A binder for a small, highly charged protein has to solve two problems at once. Charged groups are costly to strip of water unless they meet an opposite charge or a hydrogen-bonding partner, while nonpolar patches reward side chains that fit them and punish those that don't. The surface considered here mixes both: tryptophan, phenylalanine and aliphatic side chains lie among arginines, glutamates and exposed stretches of backbone. It belongs to a bacterial toxin of the BrnT family, the toxin half of a toxin–antitoxin pair.

The binder was a nanobody, a single antibody domain that reaches its target mainly through three loops, CDR1, CDR2 and CDR3. Every structure and every binding effect described here was computed, not measured. At the outset the modelling gave no trustworthy placement of the nanobody on the toxin, so contacts are described only where a reliable pose existed. Residues are numbered sequentially along each chain as shown.

Target, BrnT family toxin: MQVEFDPAKDVRNIARHGVSWHSAAQFDWSSALEREDDRYDYGHRRFVALGLIAERVHVLVFTPGSHDGAVRVISLRRAEPHEARFYLGQI

Starting nanobody: QVQLQESGGGLVQAGGSLRLSCAASGRTDSINIMGWFRQAPGKEREFVTAIRFIPDVANYADSVKGRFTISRDNAKNTAYLQMNSLKPEDTAVYYCAGGGAGRRYREEDFDYWGQGTQVTVSS

The two are predicted to dock like this:
């Protein structure tokens, strides 16, 4: 899977949340719960996924990347406890 | 509405290869996942493989890893299943399946189904 992101935003995210957006490449899509986010007109398709990276639940917000099938990371963080409980109750 | 049509099934000797196609038509913008399930006589339908369009990620059942390869052609809204090193236990009706933004790879997680194509592998 090809993962794209703004390196400057990744640096800020690492400093703030301790999560590198490079780790989106390890996201487990086989057990992910995902939906399209169409609440607003973002100018492009936007998706939110709950899934595992290294056995921890994460929230990944992404959009289609510049190449077919690529993912551009909008946000990646560890799930809050209520999000993790929701995910675990669905699988 | 989405229509799925499989093709490419048939009879093949063990060790042989087949390539299945699944063409999607209609409201194909509602599809983010396409894949195959199969059903052998007297057994339940089982997951074989699926590919997501965004991200471009494929998953395989353990029983077919290394032998089967799924791919897609976005311009044609078509998924392909290359089946190599076929075994008699691969004999089944293969159903194309499609769905929106993905969940687990269970039957109930797919919204659209083809009518099936028979694959028979003789020993």
């Amino acid at each position: 899977m090809q993962v794209e992101f703004d390196p400057a935003k990744d640096v800020r995210n690492i400093a703030r949340h301790g999560v590198s957006w490079h780790s989106a490449a390890q996201f487990d899509w086989s057990s992910a719960l995902e939906r399209e986010d169409d609440r607003y007109d973002y100018g492009h398709r936007r998706f939110v996924a709950l899934g595992l990276i290294a056995e921890r639940v994460h929230v990944l917000v992404f959009t289609p990347g510049s190449h077919d099938g690529a993912v551009r990371v909008i946000s990646l963080r560890r799930a809050e406890p209520h999000e993790a409980r929701f995910y675990l109750g669905q699988i | 509405q989405v229509q799925l049509q499989e093709s490419g099934g048939g009879l093949v000797q063990a060790g042989g290869s087949l390539r299945l196609s699944c063409a999607a038509s209609g409201r194909t913008d509602s599809i983010n996942i396409m894949g195959w399930f199969r059903q052998a006589p007297g057994k339940e339908r089982e997951f074989v493989t699926a590919i997501r369009f965004i991200p471009d990620v494929a998953n395989y059942a353990d029983s077919v890893k290394g032998r089967f390869t799924i791919s897609r052609d976005n311009a044609k809204n078509t998924a392909y299943l290359q089946m190599n090193s076929l075994k008699p236990e691969d004999t089944a009706v293969y159903y194309c399946a499609g769905g929106g933004a993905g969940r687990r790879y269970r039957e109930e997680d797919f919204d659209y189904w083809g009518q099936g194509t028979q694959v028979t592998v003789s020993s």

The first mutant combined three replacements, R52Q and D56M in CDR2 with A101F in CDR3. In silico, the triple variant's affinity declined relative to the running best, which remained the starting design. Gln52 gave up a positive charge, Met56 gave up a negative one, and Phe101 put a bulky ring where a methyl group had been. With no reliable pose before or after, the loss could not be assigned to any one of them.

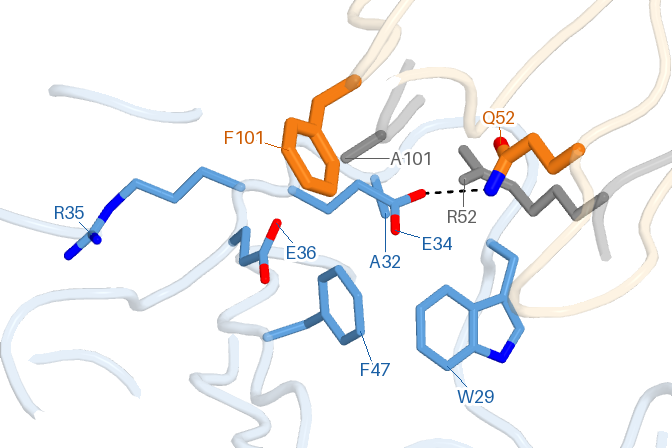
Close-up of R52Q and A101F, with the old side chains in gray, the new ones in orange and the target's residues, including Trp29, Glu34 and Phe47, in blue. These views use one predicted model apiece and draw its polar contacts as dashes; some don't hold up in repeat predictions, and the text doesn't count them.

The next mutant carried V57M, in CDR2. A quick pass on this replacement suggested that it was binding-neutral, by prediction, and the running best was kept. Methionine is longer and more flexible than valine but just as nonpolar, so the character of the position hardly changed, which may be why nothing was gained or lost.

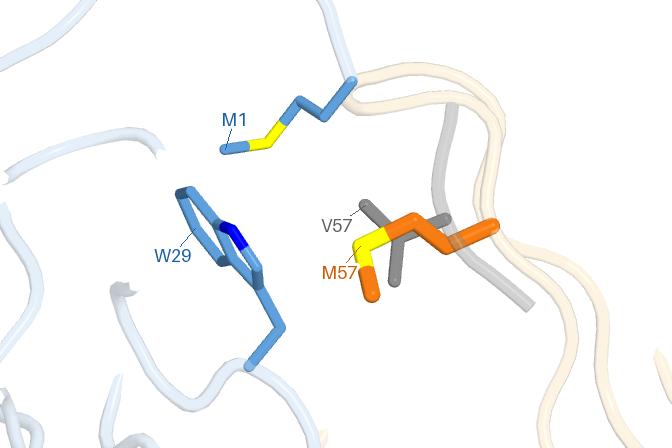
Close-up of V57M beside the target's Met1 and Trp29.

A101P followed, a single replacement in CDR3. Under A101P, predicted binding to the target was unaffected, and the starting design remained the running best. Proline is still small and nonpolar, though it stiffens the chain. Neither model placed residue 101 reliably against the toxin, so the result showed only that this position tolerated the change.

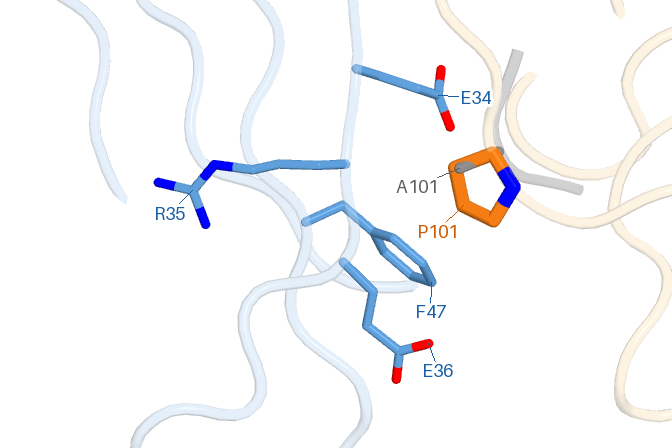
Close-up of A101P near the target's Glu34, Arg35, Glu36 and Phe47.

The following mutant tested R103K, also in CDR3. Predicted engagement of the target by the R103K variant persisted unchanged, and the replacement was not carried forward. Lysine keeps the positive charge of arginine while losing its broad, flat head group. The likeliest reading is that nothing at this position depended on that head group.

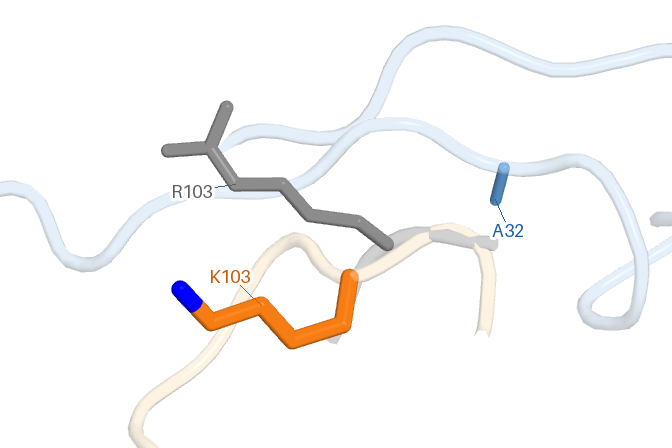
Close-up of R103K near the target's Ala32.

D29F changed CDR1, exchanging an acidic side chain for a large aromatic one. Following D29F, the binder–target complex was predicted to show unchanged binding, and the running best stood. So drastic a change of charge, size and polarity would be expected to matter if the side chain were doing important work, so Asp29 was probably not relying on its carboxylate.

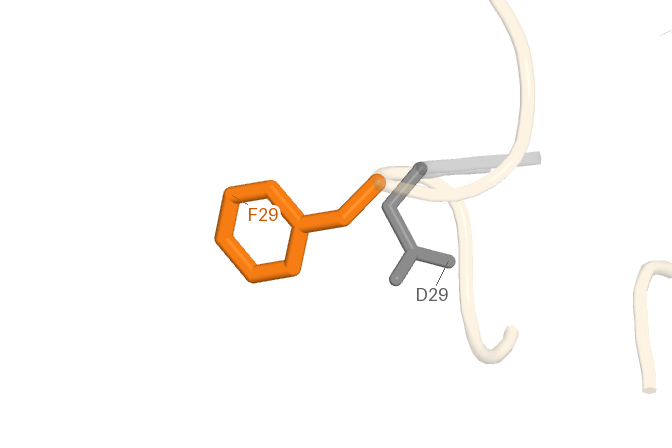
Close-up of D29F, with no target residue close enough to be drawn.

The same position was then given a small polar side chain by D29S. In silico, the D29S variant's affinity was on par with the running best, and the starting design was retained. Serine and phenylalanine have little in common, yet both were tolerated in place of Asp29. This supports the inference that the side chain here mattered little.

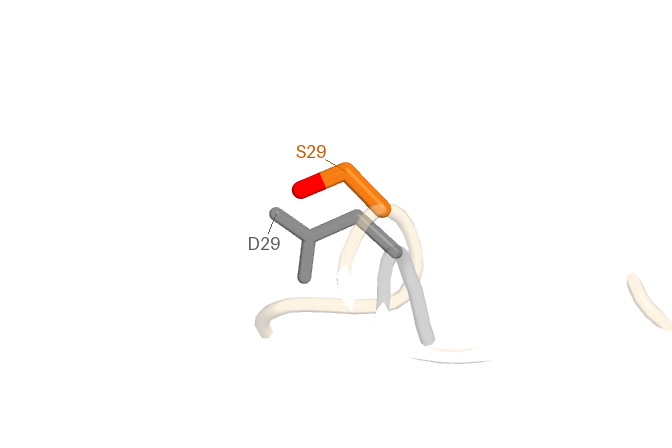
Close-up of D29S, with no target residue close enough to be drawn.

Attention moved to CDR2 with P55Y. A quick pass on P55Y suggested that it hurt binding, by prediction, and the mutant was set aside. The compact ring of proline had been exchanged for a much larger aromatic side chain bearing a hydroxyl group. No dependable pose showed what Pro55 had been touching, but excess size is a plausible cause.

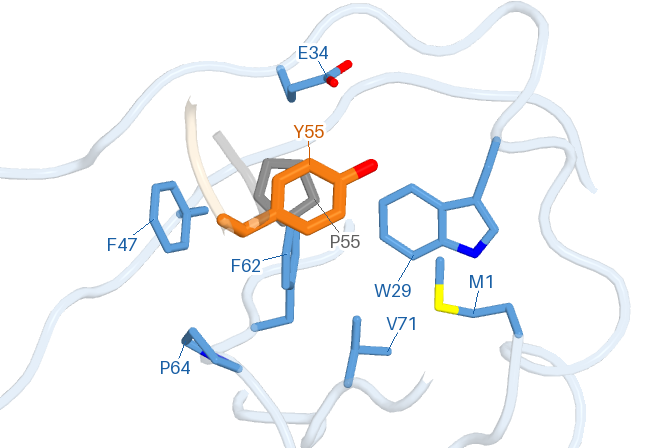
Close-up of P55Y, with the old binder laid onto the new pose and the target's Met1, Trp29, Phe62 and Val71 among the residues drawn.

Another mutant joined R52D and P55S in CDR2 to R104V in CDR3. Under this combination, predicted binding to the target was worse, and none of the three was kept. R52D reversed a charge, R104V removed one, and P55S put a polar group in place of a nonpolar ring. Any of these could have done the damage, and the trial did not separate them.

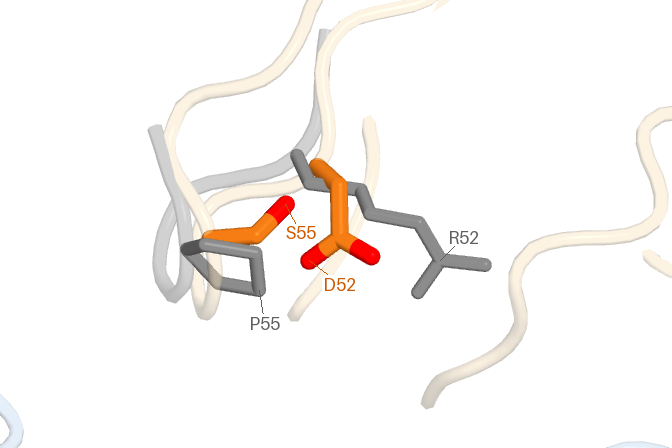
Close-up of R52D and P55S, with the old binder laid onto the new pose and no target residue close enough to be drawn.

N59L replaced a polar amide near the end of CDR2 with an aliphatic side chain. Predicted engagement of the target by the N59L variant persisted unchanged, so the starting design stayed the running best. Losing the amide cost nothing detectable in this context. Without a reliable pose, it remained open whether Asn59 had been making a contact at all.

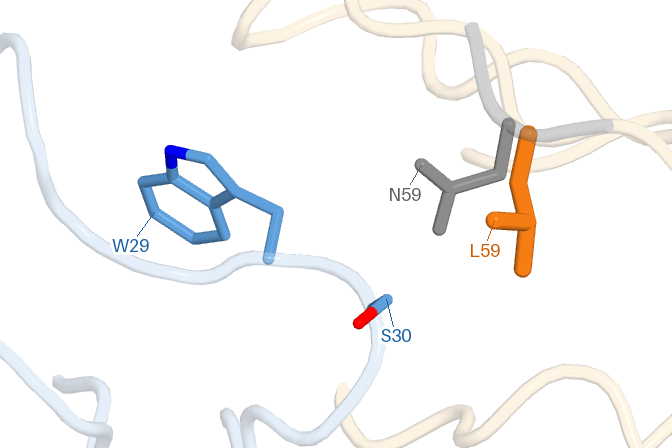
Close-up of N59L beside the target's Trp29 and Ser30.

P55F returned to position 55. Following P55F, the binder–target complex was predicted to show impaired binding, and the replacement was dropped. Phenylalanine is essentially tyrosine without the hydroxyl group, and both fared worse than proline. What they share is a large aromatic ring, so bulk is a better suspect than polarity.

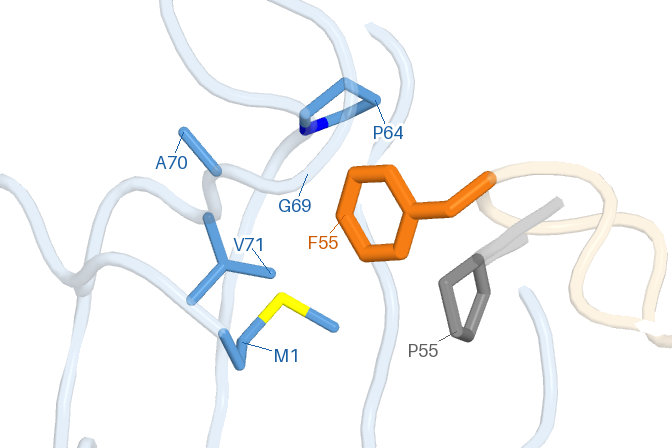
Close-up of P55F, with the old binder laid onto the new pose and the target's Met1, Pro64, Gly69, Ala70 and Val71 drawn.

Three neighbors in CDR2 were then changed together, as R52I, I54L and P55V. In silico, the triple variant's affinity declined relative to the running best, which was unchanged. I54L was a subtle reshaping and P55V a swap between compact nonpolar groups, whereas R52I erased a positive charge. That makes R52I the most drastic of the three, but the trial could not show that it was to blame.

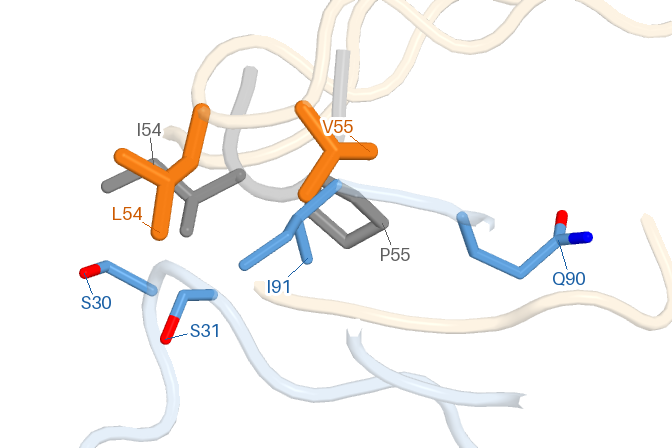
Close-up of I54L and P55V, with the old binder laid onto the new pose and the target's Ser30, Ser31, Gln90 and Ile91 drawn.

Y105F, in CDR3, was one of the most economical replacements possible, removing a single hydroxyl group. A quick pass on Y105F suggested that it hurt binding, by prediction, and Tyr105 was retained. Because the aromatic ring was preserved, the loss most likely came from the missing hydroxyl group and the hydrogen bonding it allowed, although no trustworthy pose identified a partner.

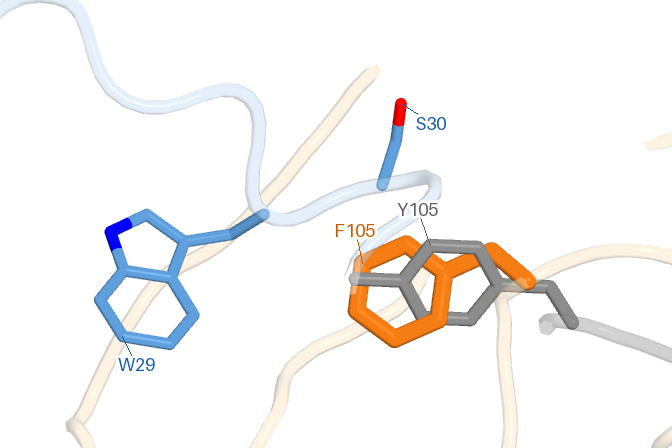
Close-up of Y105F beside the target's Trp29 and Ser30.

The next mutant contained Y105F again, now with D29E in CDR1 and P55N in CDR2. Under these three replacements, predicted binding to the target was worse, and the running best was kept. Y105F had already been unfavorable alone, so it may account for much of the loss. Whether D29E or P55N added to it could not be told.

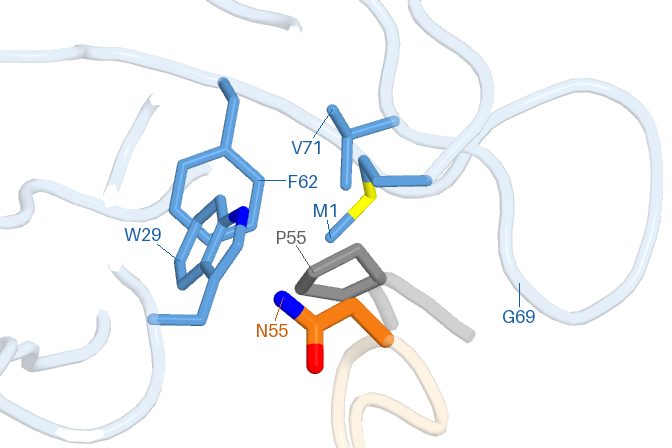
Close-up of P55N beside the target's Met1, Trp29, Phe62, Gly69 and Val71.

D29S also reappeared, combined with R52I and P55L. Predicted engagement of the target by this variant waned, and none of its replacements was carried forward. D29S had been neutral by itself, so suspicion falls on the lost charge at position 52, the larger side chain at position 55, or the combination. The contacts offered no way to choose among them.

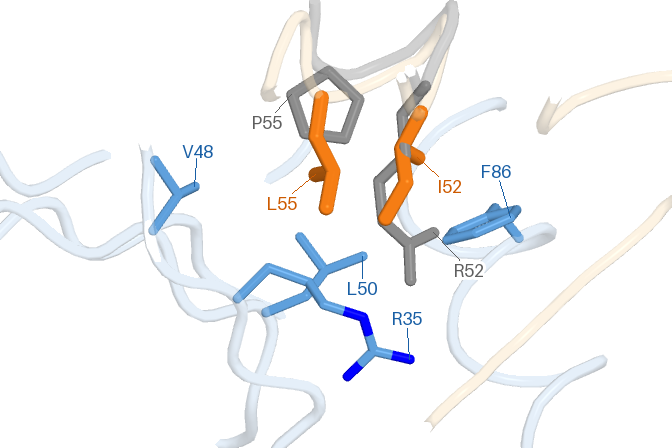
Close-up of R52I and P55L, with the old binder laid onto the new pose and the target's Arg35, Val48, Leu50 and Phe86 drawn.

R103M revisited CDR3, this time removing the positive charge that R103K had preserved. Following R103M, the binder–target complex was predicted to show unchanged binding, and the starting design remained the running best. Taken with the lysine result, this suggests that neither the head group nor the charge of Arg103 was contributing much.

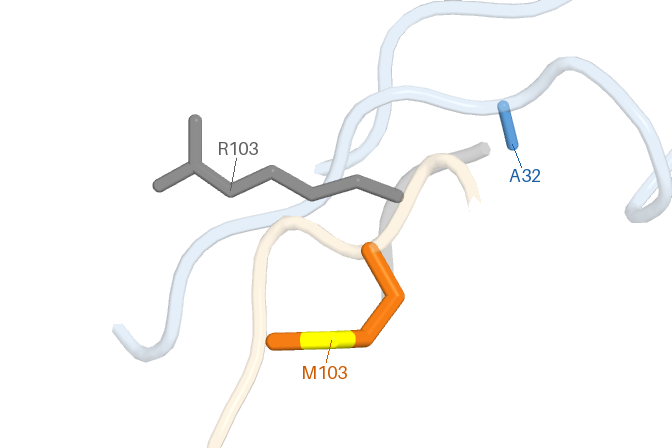
Close-up of R103M near the target's Ala32.

Another triple mutant brought together P55G in CDR2 and A101G and G102L in CDR3. In silico, its affinity declined relative to the running best, and all three replacements were discarded. Two of them stripped away small side chains and gave the backbone more freedom, while the third added a sizeable aliphatic group to a glycine. Their effects could not be disentangled.

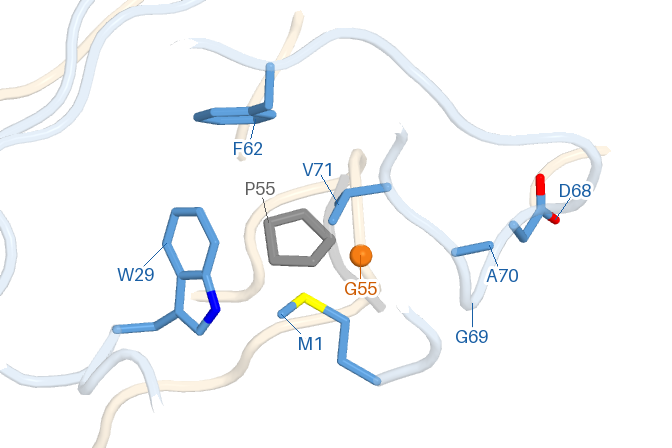
Close-up of P55G beside the target's Met1, Trp29, Phe62 and Val71, among other residues.

G102I then tested position 102 of CDR3 by itself. A quick pass on G102I suggested that it helped binding, and by a large margin, in prediction; the mutant became the running best. Gly102 had no dependable placement, whereas Ile102 was modelled with its backbone hydrogen-bonded to the backbone of the target's Glu34 and its side chain packed against that same residue. A likely reason is that isoleucine offers nonpolar bulk where glycine has no side chain. The earlier loss with G102L does not contradict this, since two other replacements accompanied it.

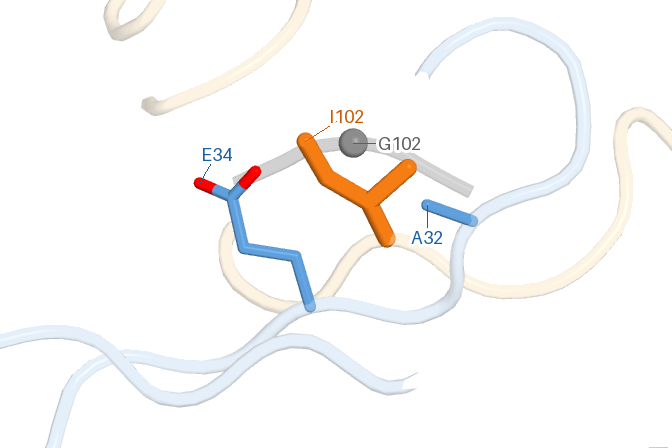
Close-up of G102I beside the target's Ala32 and Glu34.

P55V was next made alone, on the design carrying Ile102. Under P55V, predicted binding to the target was better, and the mutant became the running best. The contacts do not explain why. Pro55 had packed against the target's Met1, Trp29, Phe62 and Val71, whereas Val55 kept only Trp29, and the binder's Arg52 also lost its packing on Trp29. The result does show that valine was acceptable here, so the failure of the earlier mutant with R52I and I54L need not be laid on P55V.

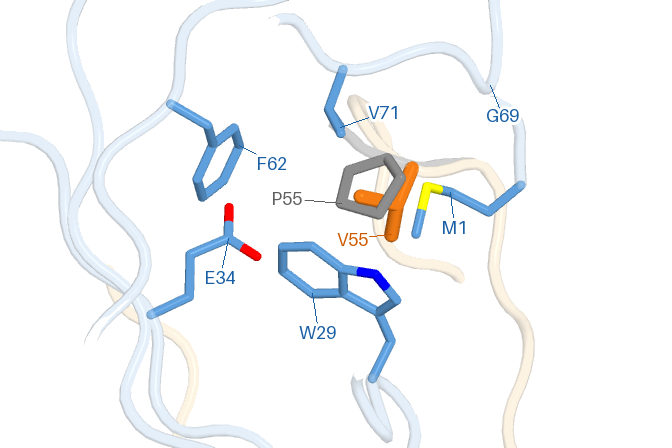
Close-up of P55V beside the target's Met1, Trp29, Glu34, Phe62, Gly69 and Val71.

The following mutant carried V55A in CDR2 with I102V and R103M in CDR3. Predicted engagement of the target by this variant intensified, and it became the running best. Ala55 still packed on the target's Trp29. Val102 kept both the backbone hydrogen bond to Glu34 and the packing against it, and Met103, like Arg103 before it, made only slight contact with Ala32 and Leu33. Elsewhere, Arg52 regained its packing on Trp29. Trimming position 55 may have made room for that, but with three replacements together the gain belongs to the set.

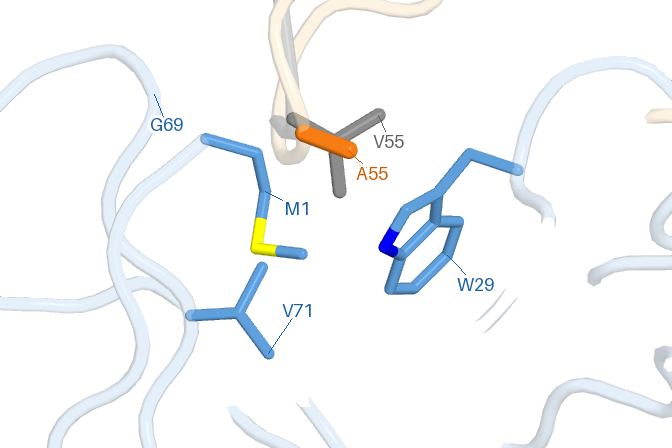
Close-up of V55A beside the target's Met1, Trp29, Gly69 and Val71.

This last mutant was the overall best. It differed from the starting nanobody by P55A, G102V and R103M, was predicted to bind far better, and had a confidently modelled interface.

Best design: QVQLQESGGGLVQAGGSLRLSCAASGRTDSINIMGWFRQAPGKEREFVTAIRFIADVANYADSVKGRFTISRDNAKNTAYLQMNSLKPEDTAVYYCAGGGAVMRYREEDFDYWGQGTQVTVSS

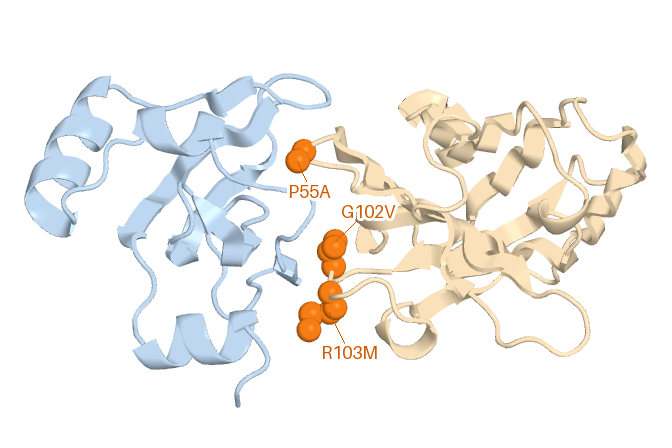
The whole complex of the best design, with the target in pale blue, the binder in pale orange and the side chains that differ from the start shown as orange spheres.

What the predictions favor is an interface centered on the target's segment from Trp29 to Arg35, held by CDR2 and CDR3. Position 102 mattered most clearly. It calls for a branched aliphatic side chain, isoleucine or valine, packed on Glu34 while the backbone bonds to that residue. Glycine was much poorer, and leucine was never tested alone.

Position 55, facing Trp29, favors a compact nonpolar side chain. Valine improved on proline, and alanine belonged to the best design, though it arrived in company. Tyrosine and phenylalanine are best avoided. Serine, asparagine, leucine and glycine appeared only in losing combinations, so they remain doubtful rather than excluded.

Position 52 appears to want arginine. In the best model its side chain forms a salt bridge with Glu34, hydrogen-bonds to the backbone of Trp29 and Ala32, and packs on both. Every mutant lacking it was predicted to be worse, but other changes were always present. Position 105 wants tyrosine: its side chain hydrogen-bonds to the backbone of Ser30, and removing the hydroxyl group alone was unfavorable. Arg104 packs on Leu33 and reaches the backbone of Tyr87, which argues for keeping it, although it was replaced only within a losing trio.

Around this core, Ile54 supplies nonpolar contact with Phe47, Phe62 and Pro64, and Asn32 also packs on Phe47. Other positions are more forgiving. Asp29 bonds to Arg45 through its own backbone, which fits the tolerance of its side chain to replacement. Position 103 accepted lysine and methionine, and position 57 accepted methionine. Leucine was neutral at position 59, but that was before a reliable pose existed; Asn59 now hydrogen-bonds to the backbone of Ser30, so it deserves caution.

The predictions therefore favor a branched aliphatic group against Glu34, a small nonpolar one against Trp29, and an arginine and a tyrosine kept for their polar contacts. They advise against large aromatic rings at position 55 and against giving up the hydroxyl group at position 105.